An aspartate sits in a loop of a bacterial cysteine methyltransferase, beside helices that display both charged and hydrophobic side chains. This protein is our target, and the binder is a nanobody.

Target sequence: MSFFKEVYRVVKKIPKGKVLSYGQVAAMLGNPRAARQVGWALNGLQKSEKGMTETPWWRVVNKVGYLSIRGDDPTVKFLQRELLEKEGIKVSEEMVVDMDVYGWRQ

Starting nanobody: QVQLQESGGGLVQAGGSLRLSCAVSGIPVSSLMIYWYRQAPGKQRELVAIIIGDIIRVYADSAKGRFTISRDNTKNTVYLQMDNLKPEDTAVYYCNARKGDDEYWGQGTQVTVSS

A model of the two together, with the target as the first chain:
């Protein structure tokens, strides 16, 4: 199974209302230094309707909770905030999620 | 060839309603990620609403509670229902579709809201 497919499998397990960091996803895959590659896999989802809707990419943030999505489109950060807020996750004006409150401890 | 054509713009009094359409040809609309943007004279283009698949419908703060985005797959068309219109909603409205590395724009439709 490709690394990208493994990323999507882990991200699909993140419950509604919870988040992980890119580094936490990488660590769950046995590759704790692959946070950048996790970001690349999630950017790949943004190219199709199915990618955008079938894998909850919006539940992945950086280690301090900042919405640091690497898409080429400046509206993707806005979309991520709106999707998180619909799940009851508070996003600050600085585009930060409280990882102590919303971080998924699995 | 994929083409997008907006329609439904016009002149309307404040408090009124319009429904914009984005008719898609050349590809099933259900396979696209669709964005509505608007641009007023002298201003930068701004996002209004997004529809992706069955579950993603999001709105810019300026549109929340007043605008509704929807899709009719049998007509291959996306709609933007605009209610309680205000003069600041005056702009050219564009639909934008994305799939893979491809991006498509309509020609735009003018919405003018008078007081």
């Amino acid at each position: 199974m490709s690394f990208f497919k493994e990323v999507y499998r882990v991200v699909k397990k993140i419950p509604k209302g919870k988040v992980l960091s890119y580094g936490q996803v990488a660590a769950m895959l046995g590759n704790p230094r692959a946070a950048r590659q996790v970001g690349w896999a999630l950017n790949g989802l943004q190219k199709s309707e199915k990618g955008m809707t079938e894998t909850p990419w919006w539940r992945v943030v950086n280690k301090v909770g900042y919405l640091s999505i690497r898409g080429d489109d400046p509206t993707v950060k806005f979309l991520q905030r709106e999707l998180l807020e619909k799940e009851g996750i508070k996003v600050s004006e600085e585009m930060v999620v409280d990882m102590d409150v919303y971080g998924w401890r699995q | 060839q994929v083409q997008l054509q907006e329609s439904g713009g016009g002149l309307v009094q404040a408090g009124g309603s319009l429904r914009l359409s984005c008719a898609v040809s050349g590809i099933p609309v259900s396979s696209l990620m669709i964005y509505w943007y608007r641009q007023a004279p002298g201003k930068q283009r701004e996002l209004v609403a997004i529809i992706i698949g069955d579950i993603i419908r999001v709105y810019a703060d300026s549109a929340k509670g007043r605008f509704t985005i929807s899709r009719d797959n049998t007509k291959n068309t996306v709609y933007l229902q605009m209610d309680n219109l205000k003069p600041e909603d005056t702009a050219v409205y564009y639909c934008n579709a994305r799939k893979g590395d491809d991006e498509y724009w309509g020609q735009g439709t003018q919405v003018t809201v008078s007081s």

The aspartate is target D73. Residues are numbered sequentially along each chain, without an antibody numbering scheme. Each step makes mutations in the current lead, the best nanobody so far. All structures, and all judgments of whether binding rises, falls or holds, are computed rather than measured.

## Step 1: I52N+R57D

In the binder's CDR2, I52 rests against target E49 and M52, while the R57 backbone hydrogen-bonds to target K86. Of the starting design and this variant, the predicted better binder is the starting design, by far.

The variant has no reliable placement on the target. Asparagine may be too polar for the methionine contact, and aspartate adds negative charge to a binder facing several acidic residues.

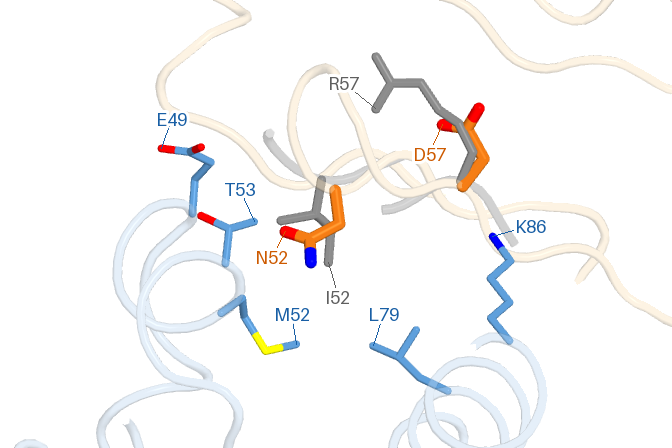
I52N+R57D is overlaid on the earlier pose near target E49, M52 and K86, with old side chains gray, new ones orange and target residues blue. These views use one predicted model apiece and draw its polar contacts as dashes; the text follows the consensus of the predictions, so the two can differ.

## Step 2: R98H+G100E

In CDR3, R98 forms a salt bridge with target D73, and G100 pairs its backbone with that of target K47. With R98H+G100E, the binder is expected to bind much less tightly.

No convincing complex emerges. Histidine, shorter and mostly neutral, probably cannot replace arginine, and glutamate may disturb a backbone shape that glycine allows.

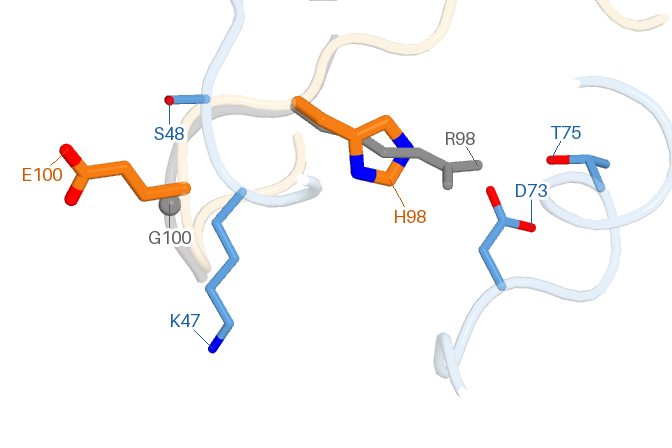
R98H+G100E is laid onto the earlier pose beside target K47 and D73.

## Step 3: V58D+Y59V

Binder V58 lies against target L79 and E82, and its CDR2 neighbor Y59 grazes target F78 and E82. These mutations are predicted to leave the nanobody far less able to bind.

Its position becomes uncertain. Pressing an aspartate against a leucine and a glutamate is a plausible cause, though losing the tyrosine could also matter.

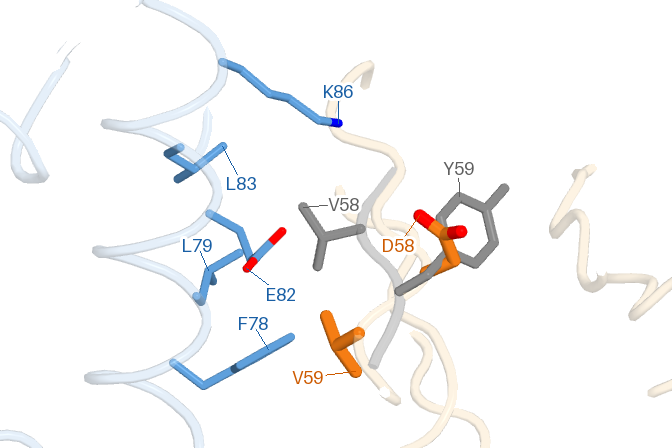
V58D+Y59V is superimposed on the earlier pose, facing target F78, L79 and E82.

## Step 4: I55S+R98Y

Binder I55, in CDR2, contacts target T53, while R98 pairs with target D73. The variant's computed affinity is far lower than the current lead's.

There is no trustworthy pose to inspect. As in step 2, position 98 loses its positive charge, a suggestive pattern, but each time a second mutation clouds the cause.

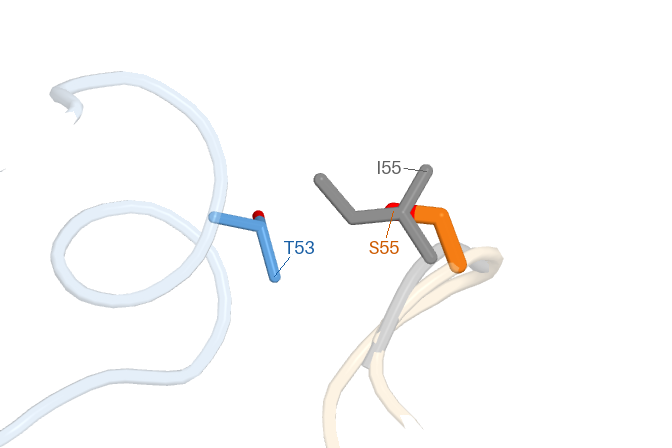
I55S is placed on the earlier pose next to target T53.

## Step 5: M33K+R57I

M33, in CDR1, nestles against target Q46, K47, S48, E49 and M52. Binder R57 holds target K86 through a backbone hydrogen bond. M33K+R57I is a predicted gain for binding and becomes the current lead.

K33 forms a salt bridge with target D73, hydrogen-bonds to the backbone of target Q46 and touches S48 nearby. I57 keeps the backbone bond, which evidently needs no arginine. Elsewhere, binder Y35 now leans on and hydrogen-bonds to target D73, binder I50 reaches target F78, and binder R98 gives up its salt bridge. Lysine plausibly helps by linking two parts of the target with its charged tip, although R57I may share the credit.

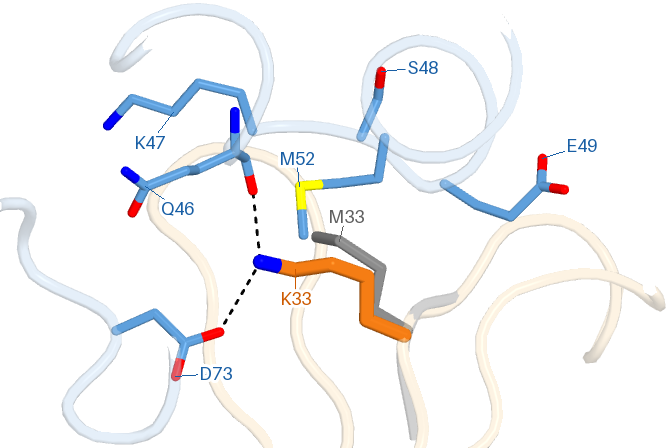
M33K is shown among target Q46, S48, M52 and D73.

## Step 6: L32Y+K99W

L32 in CDR1 only brushes target E49, as K99 in CDR3 does target K47. Between the current lead and this variant, the lead is predicted to be much the better binder.

Y32 remains peripheral and W99 gains contact with target S48. However, binder I50 loses its packing against target F78 and L79, and binder I56 loses target M52. The bulky rings may shift the nanobody, trading hydrophobic contacts for a less useful one.

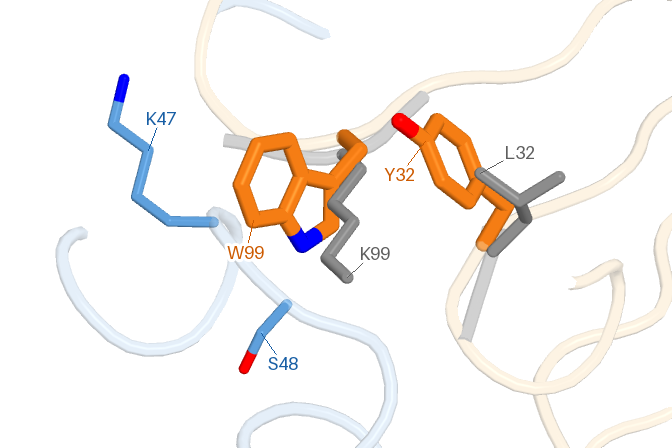
L32Y+K99W appears with target K47 and S48.

## Step 7: I34M+I55T

In the current lead, neither I34 in CDR1 nor I55 in CDR2 touches the target consistently. With I34M+I55T, the nanobody is expected to bind more tightly, so both mutations join the lead.

M34 still makes no lasting contact, and T55 just reaches target T53. The contacts do not explain the gain. Methionine might adjust the nanobody's internal packing, or threonine might better suit an exposed edge.

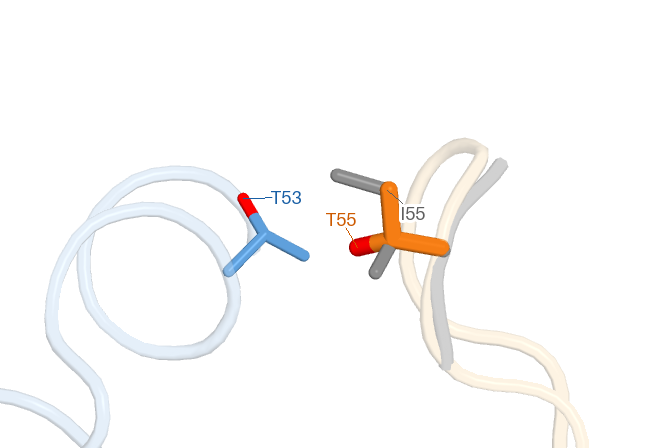
I55T is shown beside target T53.

## Step 8: I56S+V58F

Binder I56 fits against target M52, T53 and L83, and binder V58 against target L79 and E82. The modelled variant is far less able to bind and is set aside.

It settles into no dependable pose. Serine probably removes useful hydrophobic surface, while phenylalanine may be too large for the valine's space.

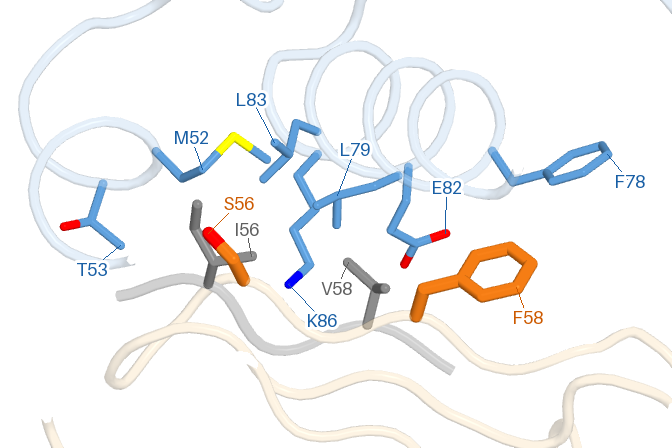
I56S+V58F is shown with target M52, T53, L79, E82 and L83.

## Step 9: K33L+K99N

Binder K33 links target D73 to the backbone of target Q46, while binder K99 skims target K47. Predicted affinity is lower than for the current lead.

L33 rests on target S48 and E49, N99 stays marginal, and binder I50 loses target F78. Leucine can make neither of lysine's polar bonds, which likely accounts for the decline, though K99N is not tested alone.

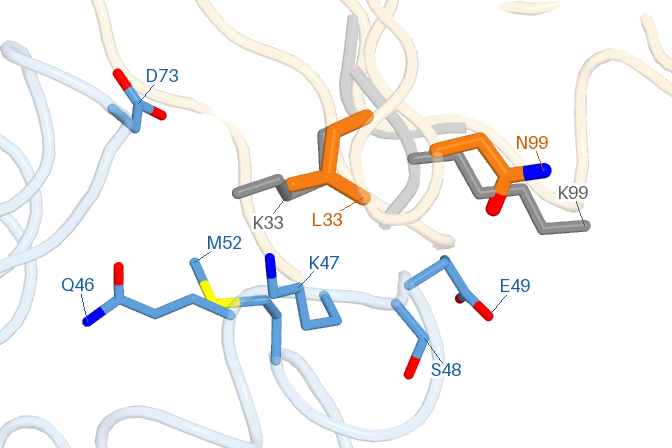
K33L+K99N appears among target Q46, K47, S48, E49 and D73.

## Step 10: L32N+T55L

Binder L32 and T55 make only glancing contact with target E49 and T53, respectively. L32N+T55L is a computed loss for binding.

Both new side chains remain at the fringe, and binder R98 even regains its salt bridge with target D73. The contacts offer no clear reason for the loss.

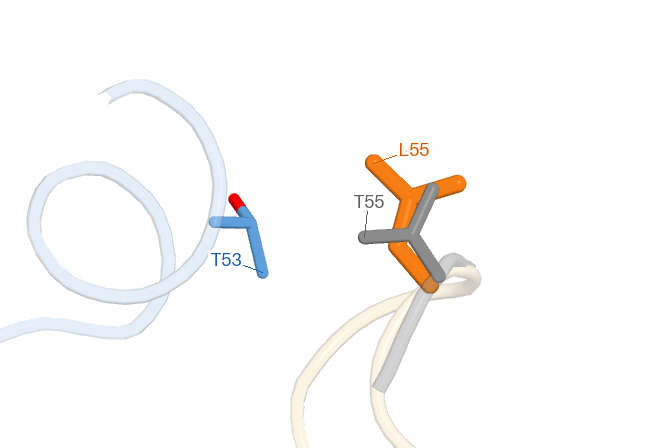
T55L is shown next to target T53.

## Step 11: S30H+Y35N

In CDR1, S30 lightly touches target E49, while Y35 hydrogen-bonds to target D73 and lies against both it and target T75. Of the current lead and the variant, the predictions favor the lead.

H30 stays peripheral, but N35 has no stable contact with the target. Binder K33 swaps its hydrogen bond to target Q46 for one to target T75, binder I52 gains target T53, and binder R98 again bridges to target D73. These additions apparently fail to compensate, perhaps because asparagine lacks the tyrosine's reach and broad ring.

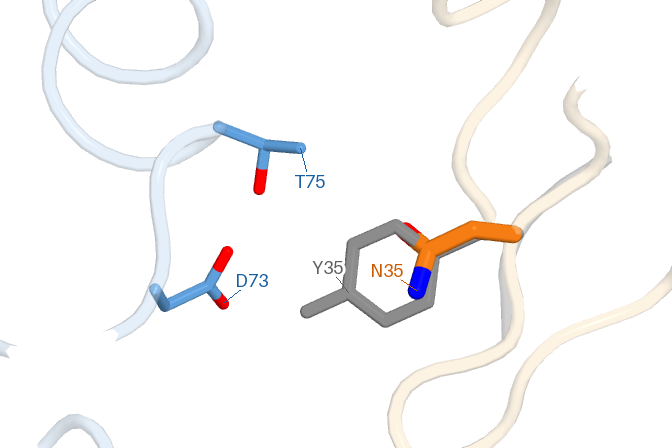
Y35N is shown facing target D73 and T75.

## Step 12: G53R+I56H

G53, in CDR2, sits just within reach of target E49 and T53, and binder I56 covers target M52, T53 and L83. With these mutations, binding is expected to be much weaker.

No credible arrangement is found. Arginine might seem suited to the nearby glutamate, but there may be no room for it. Histidine also brings polarity to a largely hydrophobic contact.

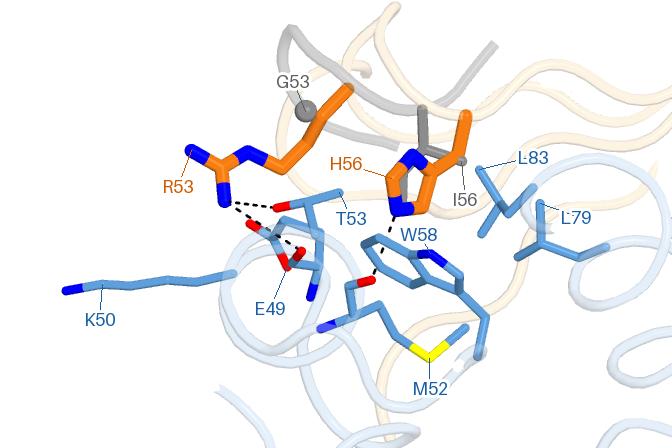
G53R+I56H appears with target E49, M52, T53 and L83.

## Step 13: S30H+G53H

Binder S30 and G53 both graze target E49, and G53 also borders target T53. The pair of mutations is predicted to leave the nanobody far less able to bind.

The complex is too uncertain to interpret. Because S30H is compatible with a defined pose in step 11, suspicion falls on replacing the glycine.

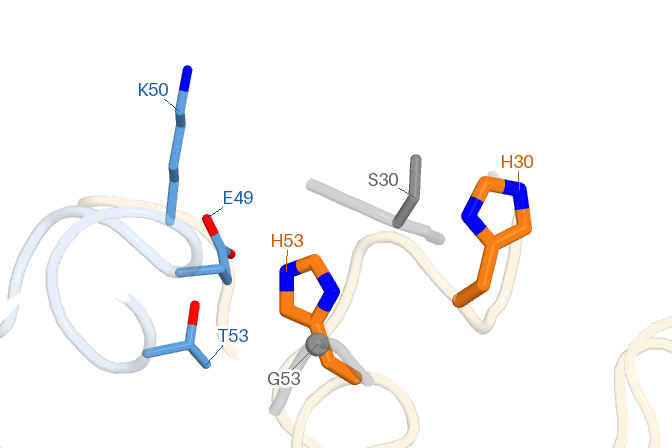
S30H+G53H is shown near target E49, K50 and T53.

## Step 14: G53H+Y59Q

Both CDR2 residues make faint contacts, G53 with target E49 and T53, and Y59 with target F78 and E82. Relative to the current lead, modelled affinity is far lower.

Again the nanobody cannot be placed reliably, as with every variant that replaces G53. Glycine's small size or backbone freedom probably matters, although no step changes it alone.

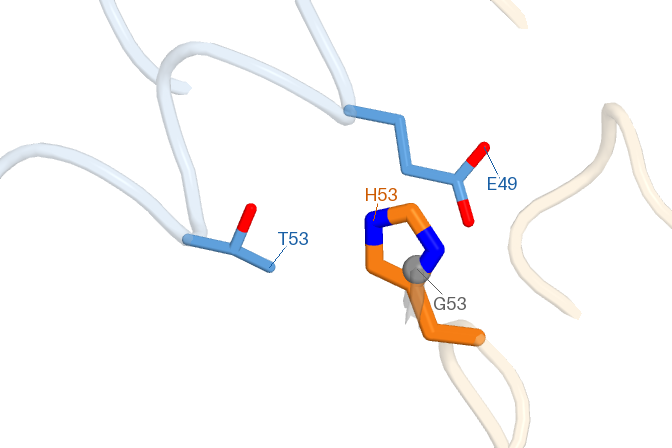
G53H is shown beside target E49 and T53.

## Step 15: T55D+I57T

Binder T55 brushes target T53, and the I57 backbone hydrogen-bonds to target K86. T55D+I57T is a large predicted loss for binding.

Without a clear pose, the cause remains open. Aspartate may be unwelcome near this rather acidic site, or the two mutations may unsettle binder I56 between them.

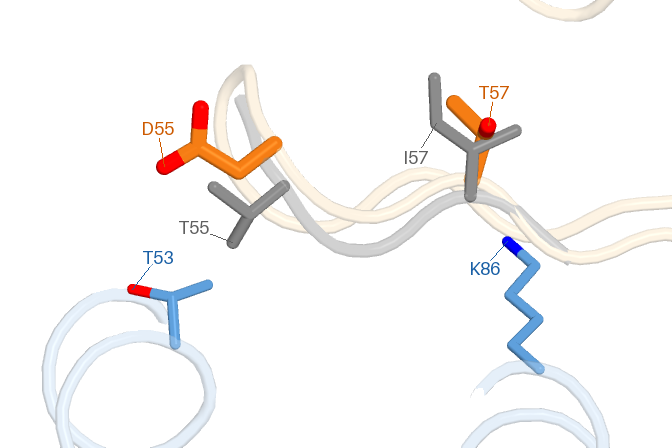
T55D+I57T appears with target T53 and K86.

## Step 16: S30R+S31R

These neighboring CDR1 serines each make slight contact with target E49. Neither the variant nor the current lead is predicted to be clearly the better binder, so the lead stays.

Both arginines still only skim the glutamate, without forming a salt bridge. They probably remain in solvent, where opposite charges gain little from being near each other.

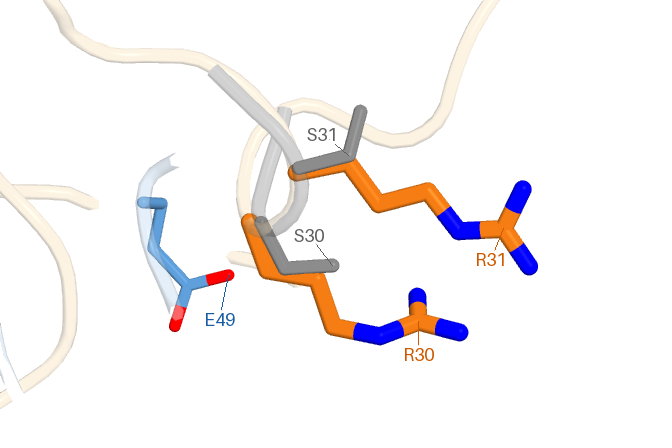
S30R+S31R is shown near target E49.

## The resulting design

The best design overall carries M33K+I34M+I55T+R57I, from steps 5 and 7. It is predicted to bind far better than the starting nanobody, with a confidently modelled interface.

Final nanobody: QVQLQESGGGLVQAGGSLRLSCAVSGIPVSSLKMYWYRQAPGKQRELVAIIIGDTIIVYADSAKGRFTISRDNTKNTVYLQMDNLKPEDTAVYYCNARKGDDEYWGQGTQVTVSS

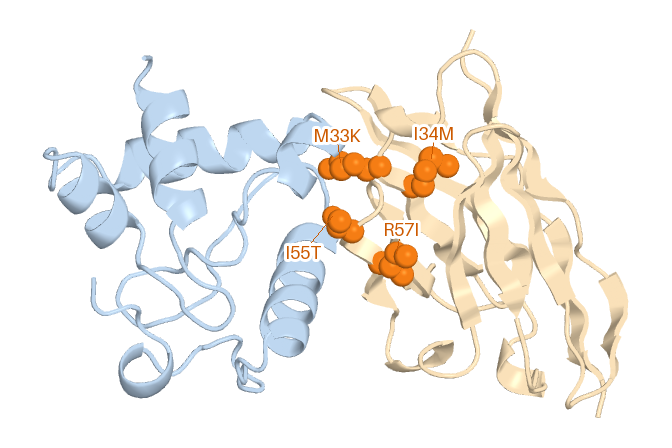
The whole final complex has the target in pale blue and the binder in pale orange, with side chains that differ from the start as orange spheres.

Around target D73, the predictions favor long side chains that donate hydrogen bonds. Binder K33 supplies the salt bridge, Y35 adds a hydroxyl and a ring, and R98 lies alongside while bonding to the backbone of target D72. Against the helices, they favor aliphatic side chains: binder L47, I50 and V58 over target F78 and L79, and binder I52 and I56 around target M52. Salt bridges from binder K64 to target E82 and from binder D101 to target K47, neither tested by mutation, complete the interface with backbone bonds from binder I57 and G100.

The predictions also favor keeping glycine at binder positions 53 and 100, and M34 together with T55, while positions 30 and 31 tolerate arginine. They disfavor polar replacements in the hydrophobic CDR2 contacts, new acidic residues at the interface, and bulky aromatics at 32 and 99 together. Since all mutations come in pairs, each preference for a single position remains an inference.